# Mutating a minibinder against a DUF982 domain-containing protein

The target is a DUF982 domain-containing protein from the Rhizobium/Agrobacterium group.

Target sequence: MIRDAVVRVSADLNWNEPVSAVSRGLVLVTINGPAEAFDFLSNEWPARQGLIFEDARKAAMDALQGASRPADARSAFITACEDAGCLVRQIASR

Starting binder: LRFRSRRLTKAIRAALFRILEKNGTITEEVIVAVARAALKEFKKENGIPEDYDDDELARDVLRHVQAAADLVQRKYDKRMAALQQ

Here is the predicted structure of the unmutated complex.
Amino acid sequence: MIRDAVVRVSADLNWNEPVSAVSRGLVLVTINGPAEAFDFLSNEWPARQGLIFEDARKAAMDALQGASRPADARSAFITACEDAGCLVRQIASR
Amino acid sequence: LRFRSRRLTKAIRAALFRILEKNGTITEEVIVAVARAALKEFKKENGIPEDYDDDELARDVLRHVQAAADLVQRKYDKRMAALQQ
């Protein structure tokens, strides 16, 4: 009962567009919001844990705690994935 | 260790173009699958053991495959636009 409410709150913070990234071993992971981003940064991160990594992890936690917008966490997460080289970009047709 | 192979770069581009022609799109799943295959072939080509873990090399291969996908998509778009004249 309490766990269901927490899951629903976390999903309500989900992004309209997910972010695709790779973990160690080139395993594709789809990240739908701050909760999944925090988990990916904490448990599946394939690179060094520098300041950009720490900022993204904090931004994800801040969004979960209502201290920042989910979109701010998304931007910080993308920046961290770009810096680490683990972002999988969408290939867009003109 | 950096990903460098003219043969594999050409093979990657050819595979991505065939996939794009067949399916109309290059998905994230395809990009990762091609990167995994290219990494495996790169290890064979260079005498690197298959079980050698190098996350930086893996991400470098991914970067090359994504660049190839961008190039292939642009060439495909130009051909389709020309056919619509």
């Amino acid at each position: 009962m309490i766990r269901d409410a927490v899951v629903r709150v976390s999903a309500d913070l989900n992004w309209n567009e997910p972010v695709s990234a790779v973990s160690r071993g080139l395993v594709l992971v789809t990240i739908n919001g701050p909760a999944e981003a925090f988990d990916f940064l904490s448990n599946e991160w394939p690179a060094r844990q520098g300041l950009i990594f720490e900022d993204a992890r904090k931004a994800a936690m801040d969004a979960l705690q209502g201290a920042s917008r989910p979109a701010d966490a998304r931007s910080a997460f993308i920046t961290a994935c770009e810096d680490a080289g683990c972002l999988v970009r969408q290939i867009a047709s003109r | 260790l950096r990903f460098r192979s003219r043969r594999l770069t050409k093979a990657i581009r050819a595979a991505l173009f065939r996939i794009l022609e067949k399916n109309g799109t290059i998905t994230e799943e395809v990009i990762v699958a091609v990167a995994r295959a290219a990494l495996k072939e790169f290890k064979k080509e260079n005498g690197i053991p298959e079980d050698y873990d190098d996350d930086e090399l893996a991400r470098d291969v991914l970067r090359h495959v994504q660049a190839a996908a961008d190039l292939v998509q642009r060439k495909y778009d130009k051909r389709m636009a020309a056919l619509q004249q």

All structures and binding outcomes here are computed predictions, not measurements.

## Helices 2 and 3 of the binder

The first mutant combines Glu28→Pro and Val32→Lys in helix 2 with Arg59→Gln in helix 3. Its predicted affinity is far lower than that of the starting design, which remains the reference (the best design so far). In the reference, Glu28 and Val32 rest against target Leu28, while Arg59 hydrogen-bonds to the backbone of target Pro46 and Ala84. The mutant has no reliable pose. Proline could distort the helix, lysine puts a charge against a hydrophobic residue, and glutamine may lack arginine's reach.

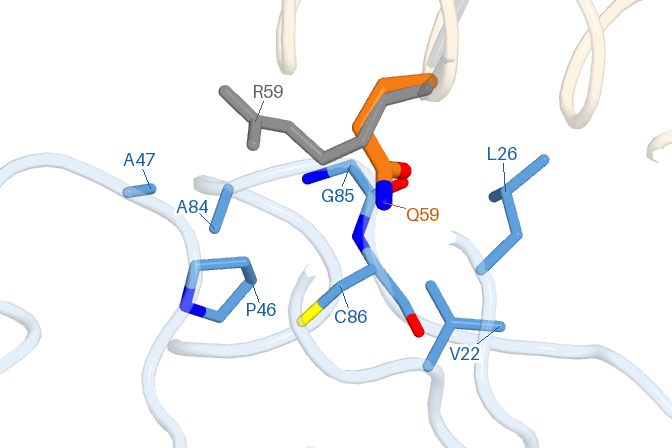
Arg59→Gln on the reference pose, with the old side chain gray, the new one orange, and target residues including Pro46, Ala84 and Gly85 blue. Throughout, dashed lines are the polar contacts of just the one model drawn; the text goes by what most predictions agree on, which may be fewer bonds.

Arg36→Asn, Gln73→Met and Asp77→Tyr are strongly disfavored by the calculation. The binder adopts a different pose: Arg36 bonds to the backbone of target Gly25, but Asn36 reaches that of target Gly85. Late in helix 3, the new residues give up contacts with target Ile91, Ser93 and Arg94. Losing polar anchors in separate places may be what lets the binder shift.

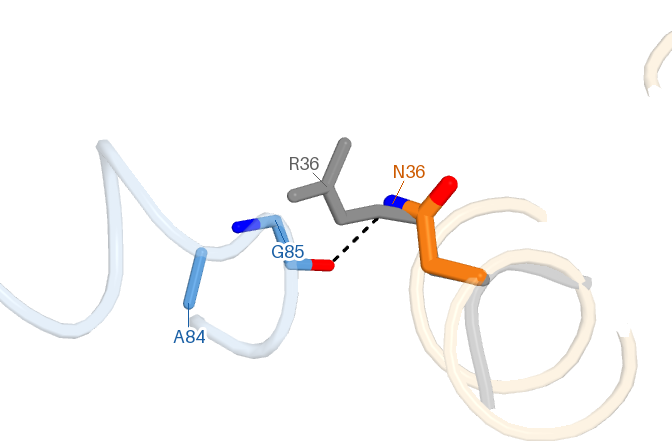
Arg36→Asn beside target Ala84 and Gly85, with the old binder overlaid on the new pose.

Within helix 3, Ala58→Leu, Arg59→Ala and Leu62→Ile are predicted to destabilize the complex severely. Ala58 and Leu62 originally cover target Leu26, with Leu62 also touching target Val22. The mutant cannot be placed with confidence. Alanine cannot supply Arg59's side-chain hydrogen bonds, and the other two mutations may spoil the hydrophobic fit.

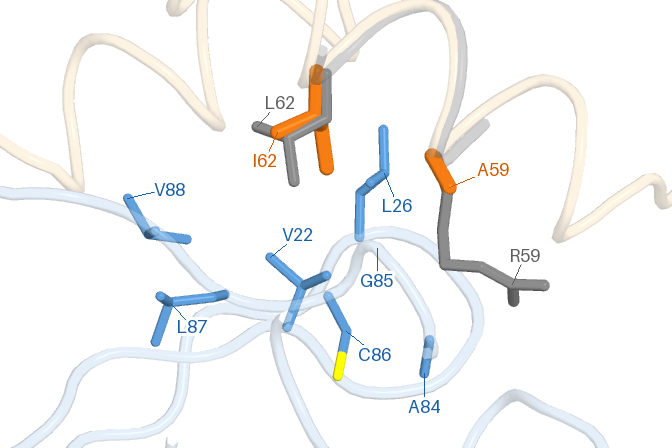
Arg59→Ala and Leu62→Ile on the reference pose, near target Val22, Leu26 and Ala84.

With Ala58→Gly and Val61→Leu, predicted affinity is higher, and this mutant becomes the reference. Gly58 only grazes target Leu26, which alanine sat against, and position 61 has no lasting target contact before or after. The gains appear elsewhere: binder Ile31 meets target Val88, and binder Asp55 bonds to the backbone of target Gly25. The benefit is probably indirect, perhaps a small adjustment in how the helices sit.

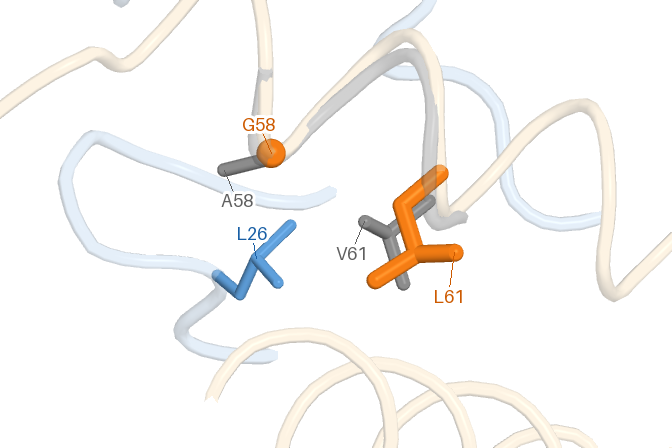
Ala58→Gly and Val61→Leu with target Leu26.

The pair Glu28→Arg and Ala69→Val is inferior by the score and is dropped. Arg28 keeps glutamate's hydrogen bond to target Ser20, but Val69 loses alanine's contact with target Ile91. Binder Gln73 also leaves that isoleucine, and binder Ile31 and Val32 leave target Val88. The larger side chains may hold the helices off these hydrophobic residues.

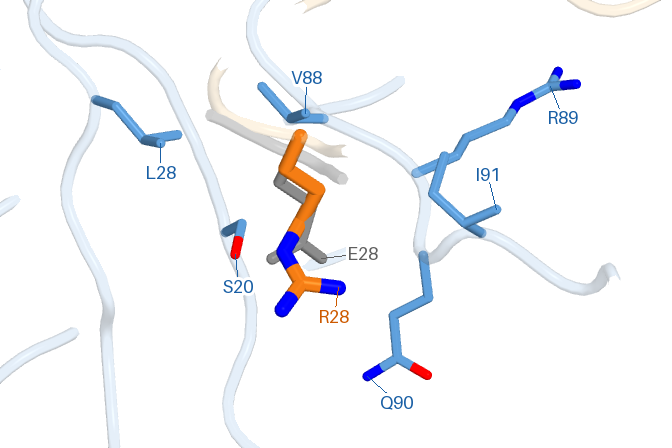
Glu28→Arg among target Ser20, Leu28 and Val88.

Asp55→Glu, Arg63→Asn and Asp77→Asn, spread along helix 3, give much lower predicted affinity. In the reference, Asp55 engages target Arg24 and Gly25, Arg63 brushes target Gly85, and Asp77 hydrogen-bonds to target Ser93 and the backbone of target Arg94. No dependable pose emerges for the mutant, so the contacts cannot show what goes amiss.

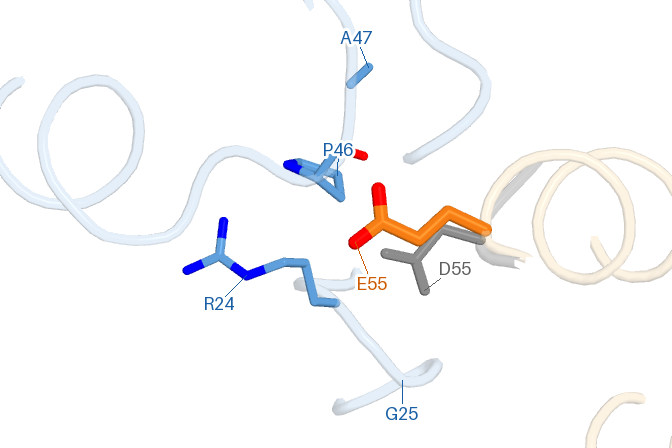
Asp55→Glu on the reference pose, near target Arg24, Gly25 and Pro46.

## The target's C-terminal stretch

Glu28→Ala with Asp55→Glu is predicted to be beneficial, and both are carried forward. Ala28 trades glutamate's contacts with target Ser20 and Val88 for one with target Leu28, while Glu55 keeps aspartate's partners. Binder Gly24 now bonds backbone to backbone with target Ser93, and binder Thr25 and Ile26 bond to the backbone of target Ile91. Some contacts lapse, including binder Gln66's bond to target Leu87. A smaller residue at 28 may let the neighboring binder loop approach the target's tail, though neither mutation is tested alone.

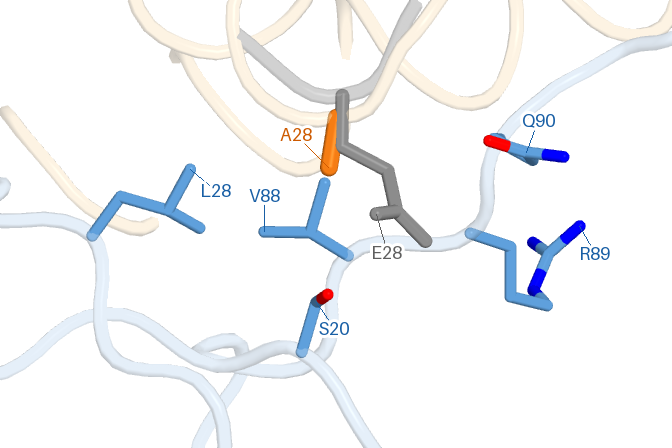
Glu28→Ala with target Ser20, Leu28 and Val88.

The calculation strongly disfavors Phe17→Arg, Asp70→Gln and Asp77→Asn. Neutral Gln70 cannot keep aspartate's salt bridge to target Arg89, and binder Gly24 loses its bond to target Ser93. Position 77 makes only glancing contact either way. Position 17, in helix 1, has no stable target contact, but replacing its aromatic ring with a charge could disturb the binder's own fold.

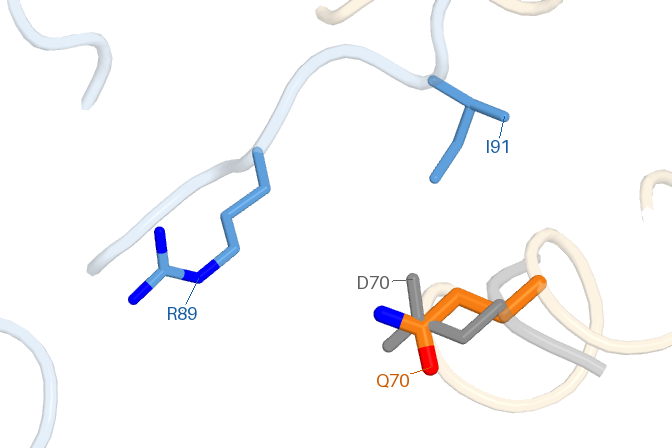
Asp70→Gln beside target Arg89 and Ile91.

Asn23→Lys, Arg63→Asn and Asp77→Asn are predicted to stabilize the complex, giving a new reference. Where Arg63 only skimmed the surface, the compact amide of Asn63 bonds to the backbone of target Gly85. Asn77 settles against target Arg94, and Lys23, like the asparagine before it, has no steady partner. The hydrogen bonds from binder residues 24–26 disappear, while binder Gln66 regains target Leu87 and Gln73 regains target Ser93. Notice that this reference contains Glu55, Asn63 and Asn77, the very set that fared so poorly earlier. Their effect evidently depends on the surrounding sequence, which now includes Ala28 and Lys23.

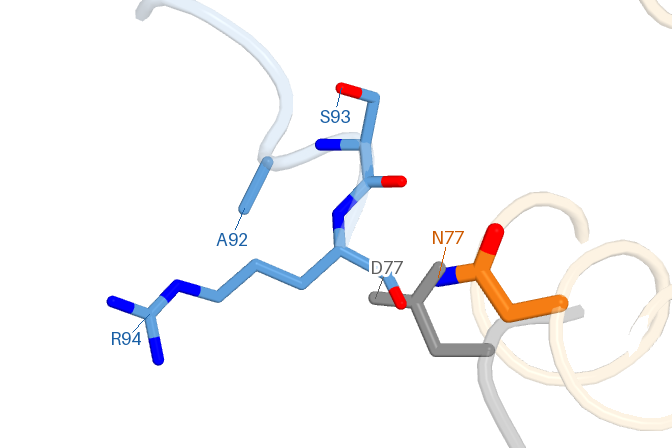
Asp77→Asn with target Ala92, Ser93 and Arg94.

Predicted affinity falls sharply with Ala28→Ser, Glu29→Met and Gln66→Val, so the reference stands. Its Ala28 and Glu29 lie against target Leu28, and its Gln66 bonds to the backbone of target Leu87 and Arg89. The mutant's placement is uncertain, but valine's side chain cannot form hydrogen bonds and suits a helix less well, making it a plausible cause.

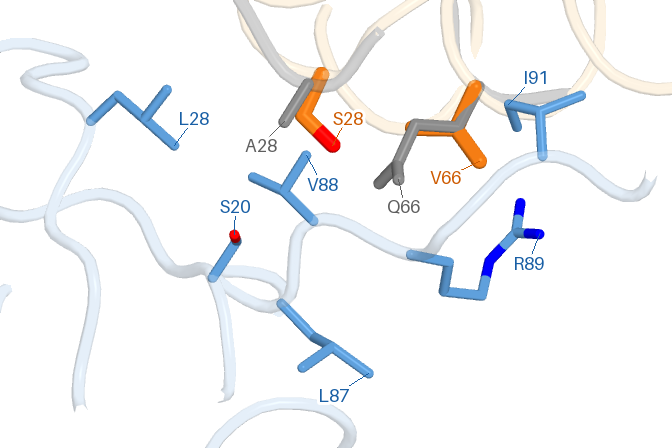
Ala28→Ser and Gln66→Val on the reference pose, with target Leu28, Leu87 and Arg89.

The mutant carrying Glu56→Gln, Asp70→Arg and Gln73→Asn is far inferior by the score. It has no trustworthy pose to inspect. In the reference, Glu56 has no regular partner, Asp70 pairs with target Arg89, and Gln73 lies along target Ile91, Ala92 and Ser93. Reversing the charge at 70 probably turns attraction into repulsion, and Asn73 may fall short of the tail.

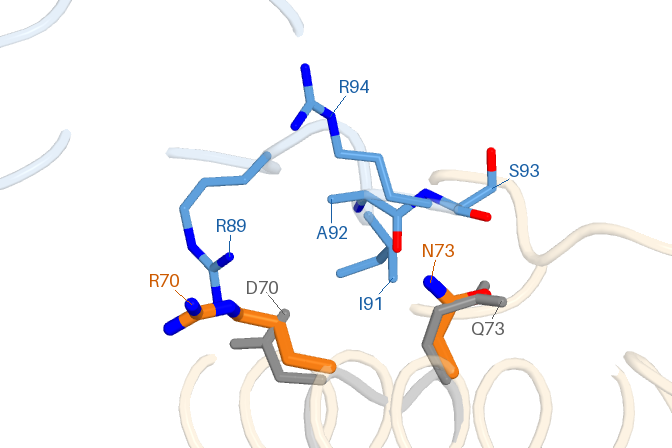
Gln73→Asn and Asp70→Arg on the reference pose, near target Arg89, Ile91 and Ser93.

## The target's strands and the loops at Arg24 and Pro46

Ala35→Leu, Arg59→Tyr and Asn77→Leu are predicted to be highly deleterious. Leu35 makes fuller contact with target Leu26, and position 77 moves from target Arg94 to Ser93. Tyr59 reaches target Val22 and Leu26 and bonds to the backbone of target Ser23, but arginine's bonds to target Pro46 and Ala84 vanish, as does binder Asn63's to target Gly85. The added hydrophobic contact apparently cannot replace this polar network.

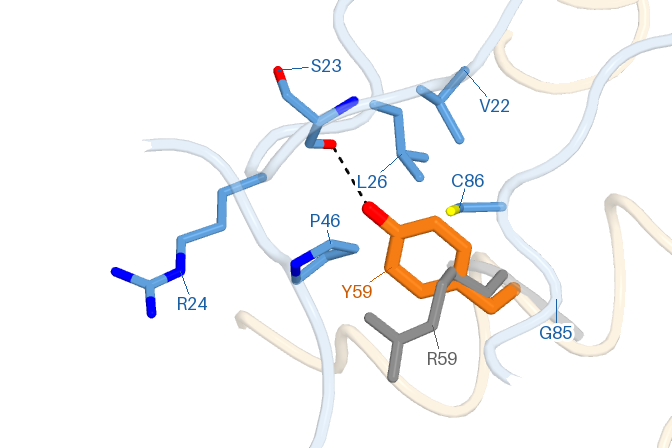
Arg59→Tyr among target Val22, Ser23, Leu26 and Pro46.

Together, Ala28→Ser and Glu55→Lys are predicted to destabilize the complex greatly. Ser28 still touches target Leu28, but Lys55 loses the bond to target Gly25 and scarcely reaches target Arg24. Binder Arg59 also loses packing against target Pro46 and Cys86. Repulsion between the new lysine and target Arg24 is a reasonable explanation, although serine may contribute.

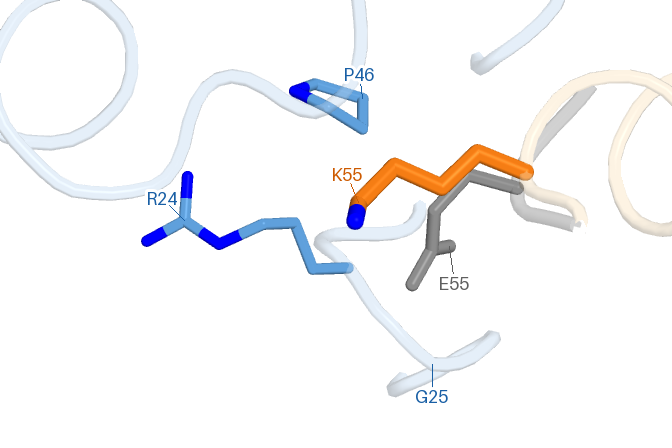
Glu55→Lys with target Arg24, Gly25 and Pro46.

Ile26→Leu, in the binder loop, plus Ala28→Met is predicted to be neutral, and the reference is kept. Either residue at 26 only brushes target Ile91. Met28 leaves target Leu28 and spreads over target Ser20, Val88, Arg89 and Gln90. Binder Val32 gains target Val22 and Val88, while binder Ile31 loses the latter. There seems to be room for a flexible side chain at 28, without net gain.

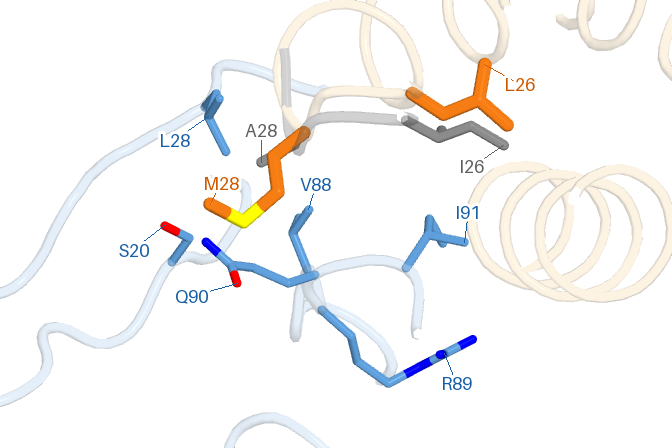
Ala28→Met and Ile26→Leu near target Ser20, Val88, Gln90 and Ile91.

For Ala28→Lys with Glu55→Lys, predicted affinity is far lower. The reference uses these positions to touch target Leu28, Arg24 and Gly25, whereas the mutant finds no well-defined pose. Both mutants containing Lys55 fare poorly, which supports the idea of repulsion near target Arg24, but each also alters position 28.

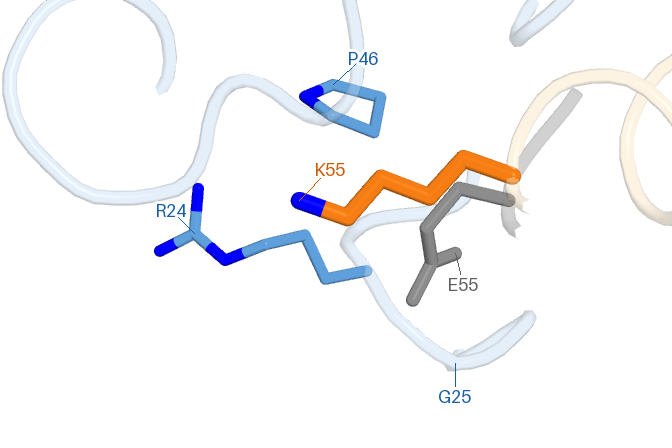
Glu55→Lys on the reference pose, beside target Arg24, Gly25 and Pro46.

Ala28→Val and Leu62→Met are heavily disfavored by the calculation. Both side chains broaden their contacts: Val28 adds target Ser20, Val88 and Gln90, and Met62 extends beyond target Val22 to Leu26 and Val88. However, binder Ile31 leaves target Val88, Asn63 loses its hydrogen bond, and Asp70 loses its salt bridge. The extra bulk may push helix 3 away from its polar partners.

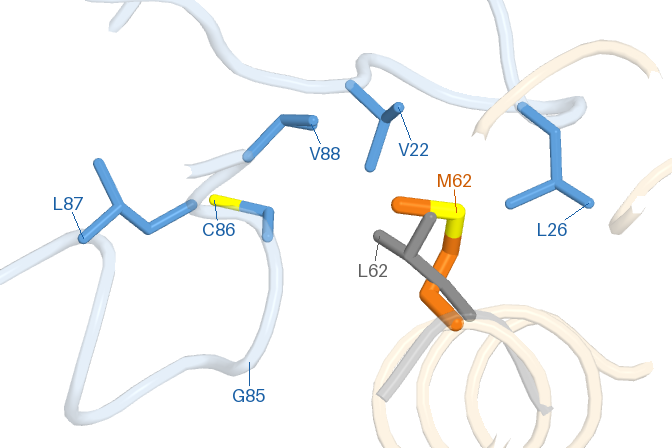
Leu62→Met among target Val22, Leu26 and Val88.

By the score, Glu55→Tyr with Arg59→Lys is inferior to the reference. Tyr55 leaves target Arg24 and Gly25 to take over some of arginine's partners, target Pro46, Ala47 and Ala84. Lys59 touches only target Gly85, to which binder Asn63 no longer bonds. Positive charge alone may not replace arginine's branched hydrogen-bonding group, though tyrosine could also be competing for the site.

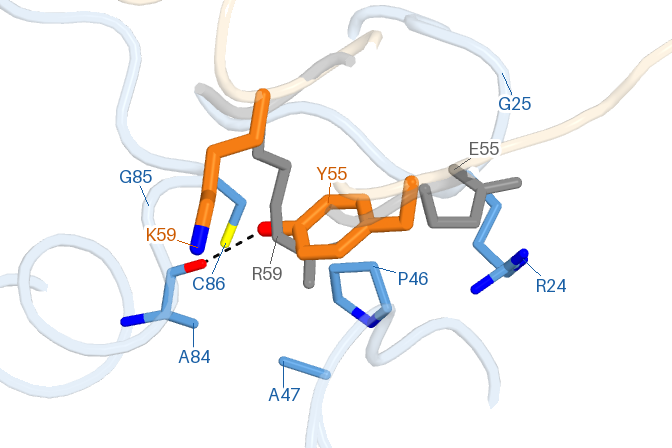
Arg59→Lys and Glu55→Tyr with target Arg24, Pro46, Ala84 and Gly85.

Val32→Asp and Arg59→Tyr are predicted to be strongly deleterious and are not kept. No convincing pose is found. Aspartate puts a charge where valine met target Leu28, which is probably costly, and tyrosine again removes the arginine that bridges the backbone of target Pro46 and Ala84.

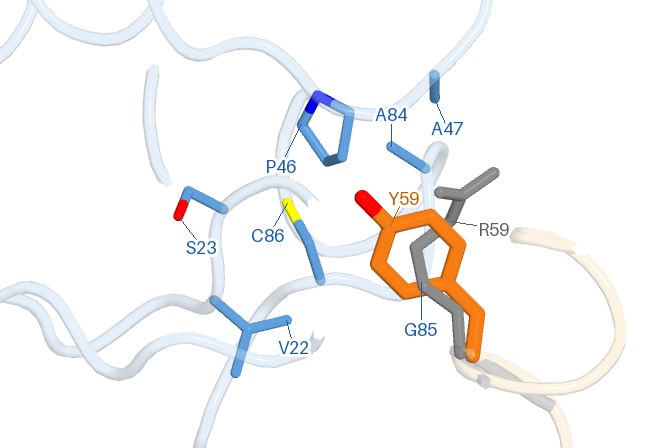
Arg59→Tyr on the reference pose, near target Pro46, Ala84 and Cys86.

## The whole interface

The best design carries Asn23→Lys, Glu28→Ala, Asp55→Glu, Ala58→Gly, Val61→Leu, Arg63→Asn and Asp77→Asn. Its predicted affinity is far higher than the starting design's, and its interface is modelled with confidence.

Final sequence: LRFRSRRLTKAIRAALFRILEKKGTITAEVIVAVARAALKEFKKENGIPEDYDDEELGRDLLNHVQAAADLVQRKYNKRMAALQQ

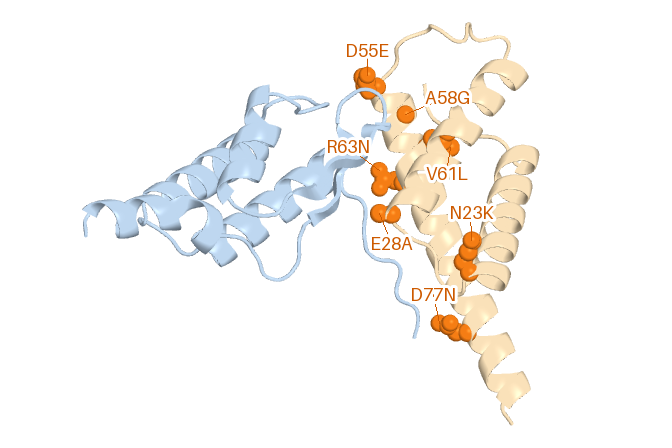
The final complex, with the target pale blue, the binder pale orange and side chains that differ from the start as orange spheres.

The predictions favor a binder whose helix 3 offers polar side chains to the target's loop backbone: Arg59 for target Pro46 and Ala84, Asn63 for target Gly85, and Gln66 for target Leu87 and Arg89. They also favor acidic residues near the target's arginines, with Glu55 beside target Arg24 and Asp70 paired with target Arg89.

Alongside these, the favored packing uses small or medium nonpolar residues: Ala28 and Val32 on target Leu28, Ile31 on target Val88, Leu62 on target Val22, and Ala69 on target Ile91. Binder Arg36 holds target Leu26, while Gln73 and Asn77 follow the target's tail.

The calculations disfavor mutants that replace Arg59 or Gln66, remove the acid at 55 or 70, or put a charge at 32. Extra hydrophobic contact is also disfavored when it costs helix 3 its polar bonds. Every mutant changes more than one residue, so these preferences are inferences, and a mutation rejected in one background can be worth trying in another.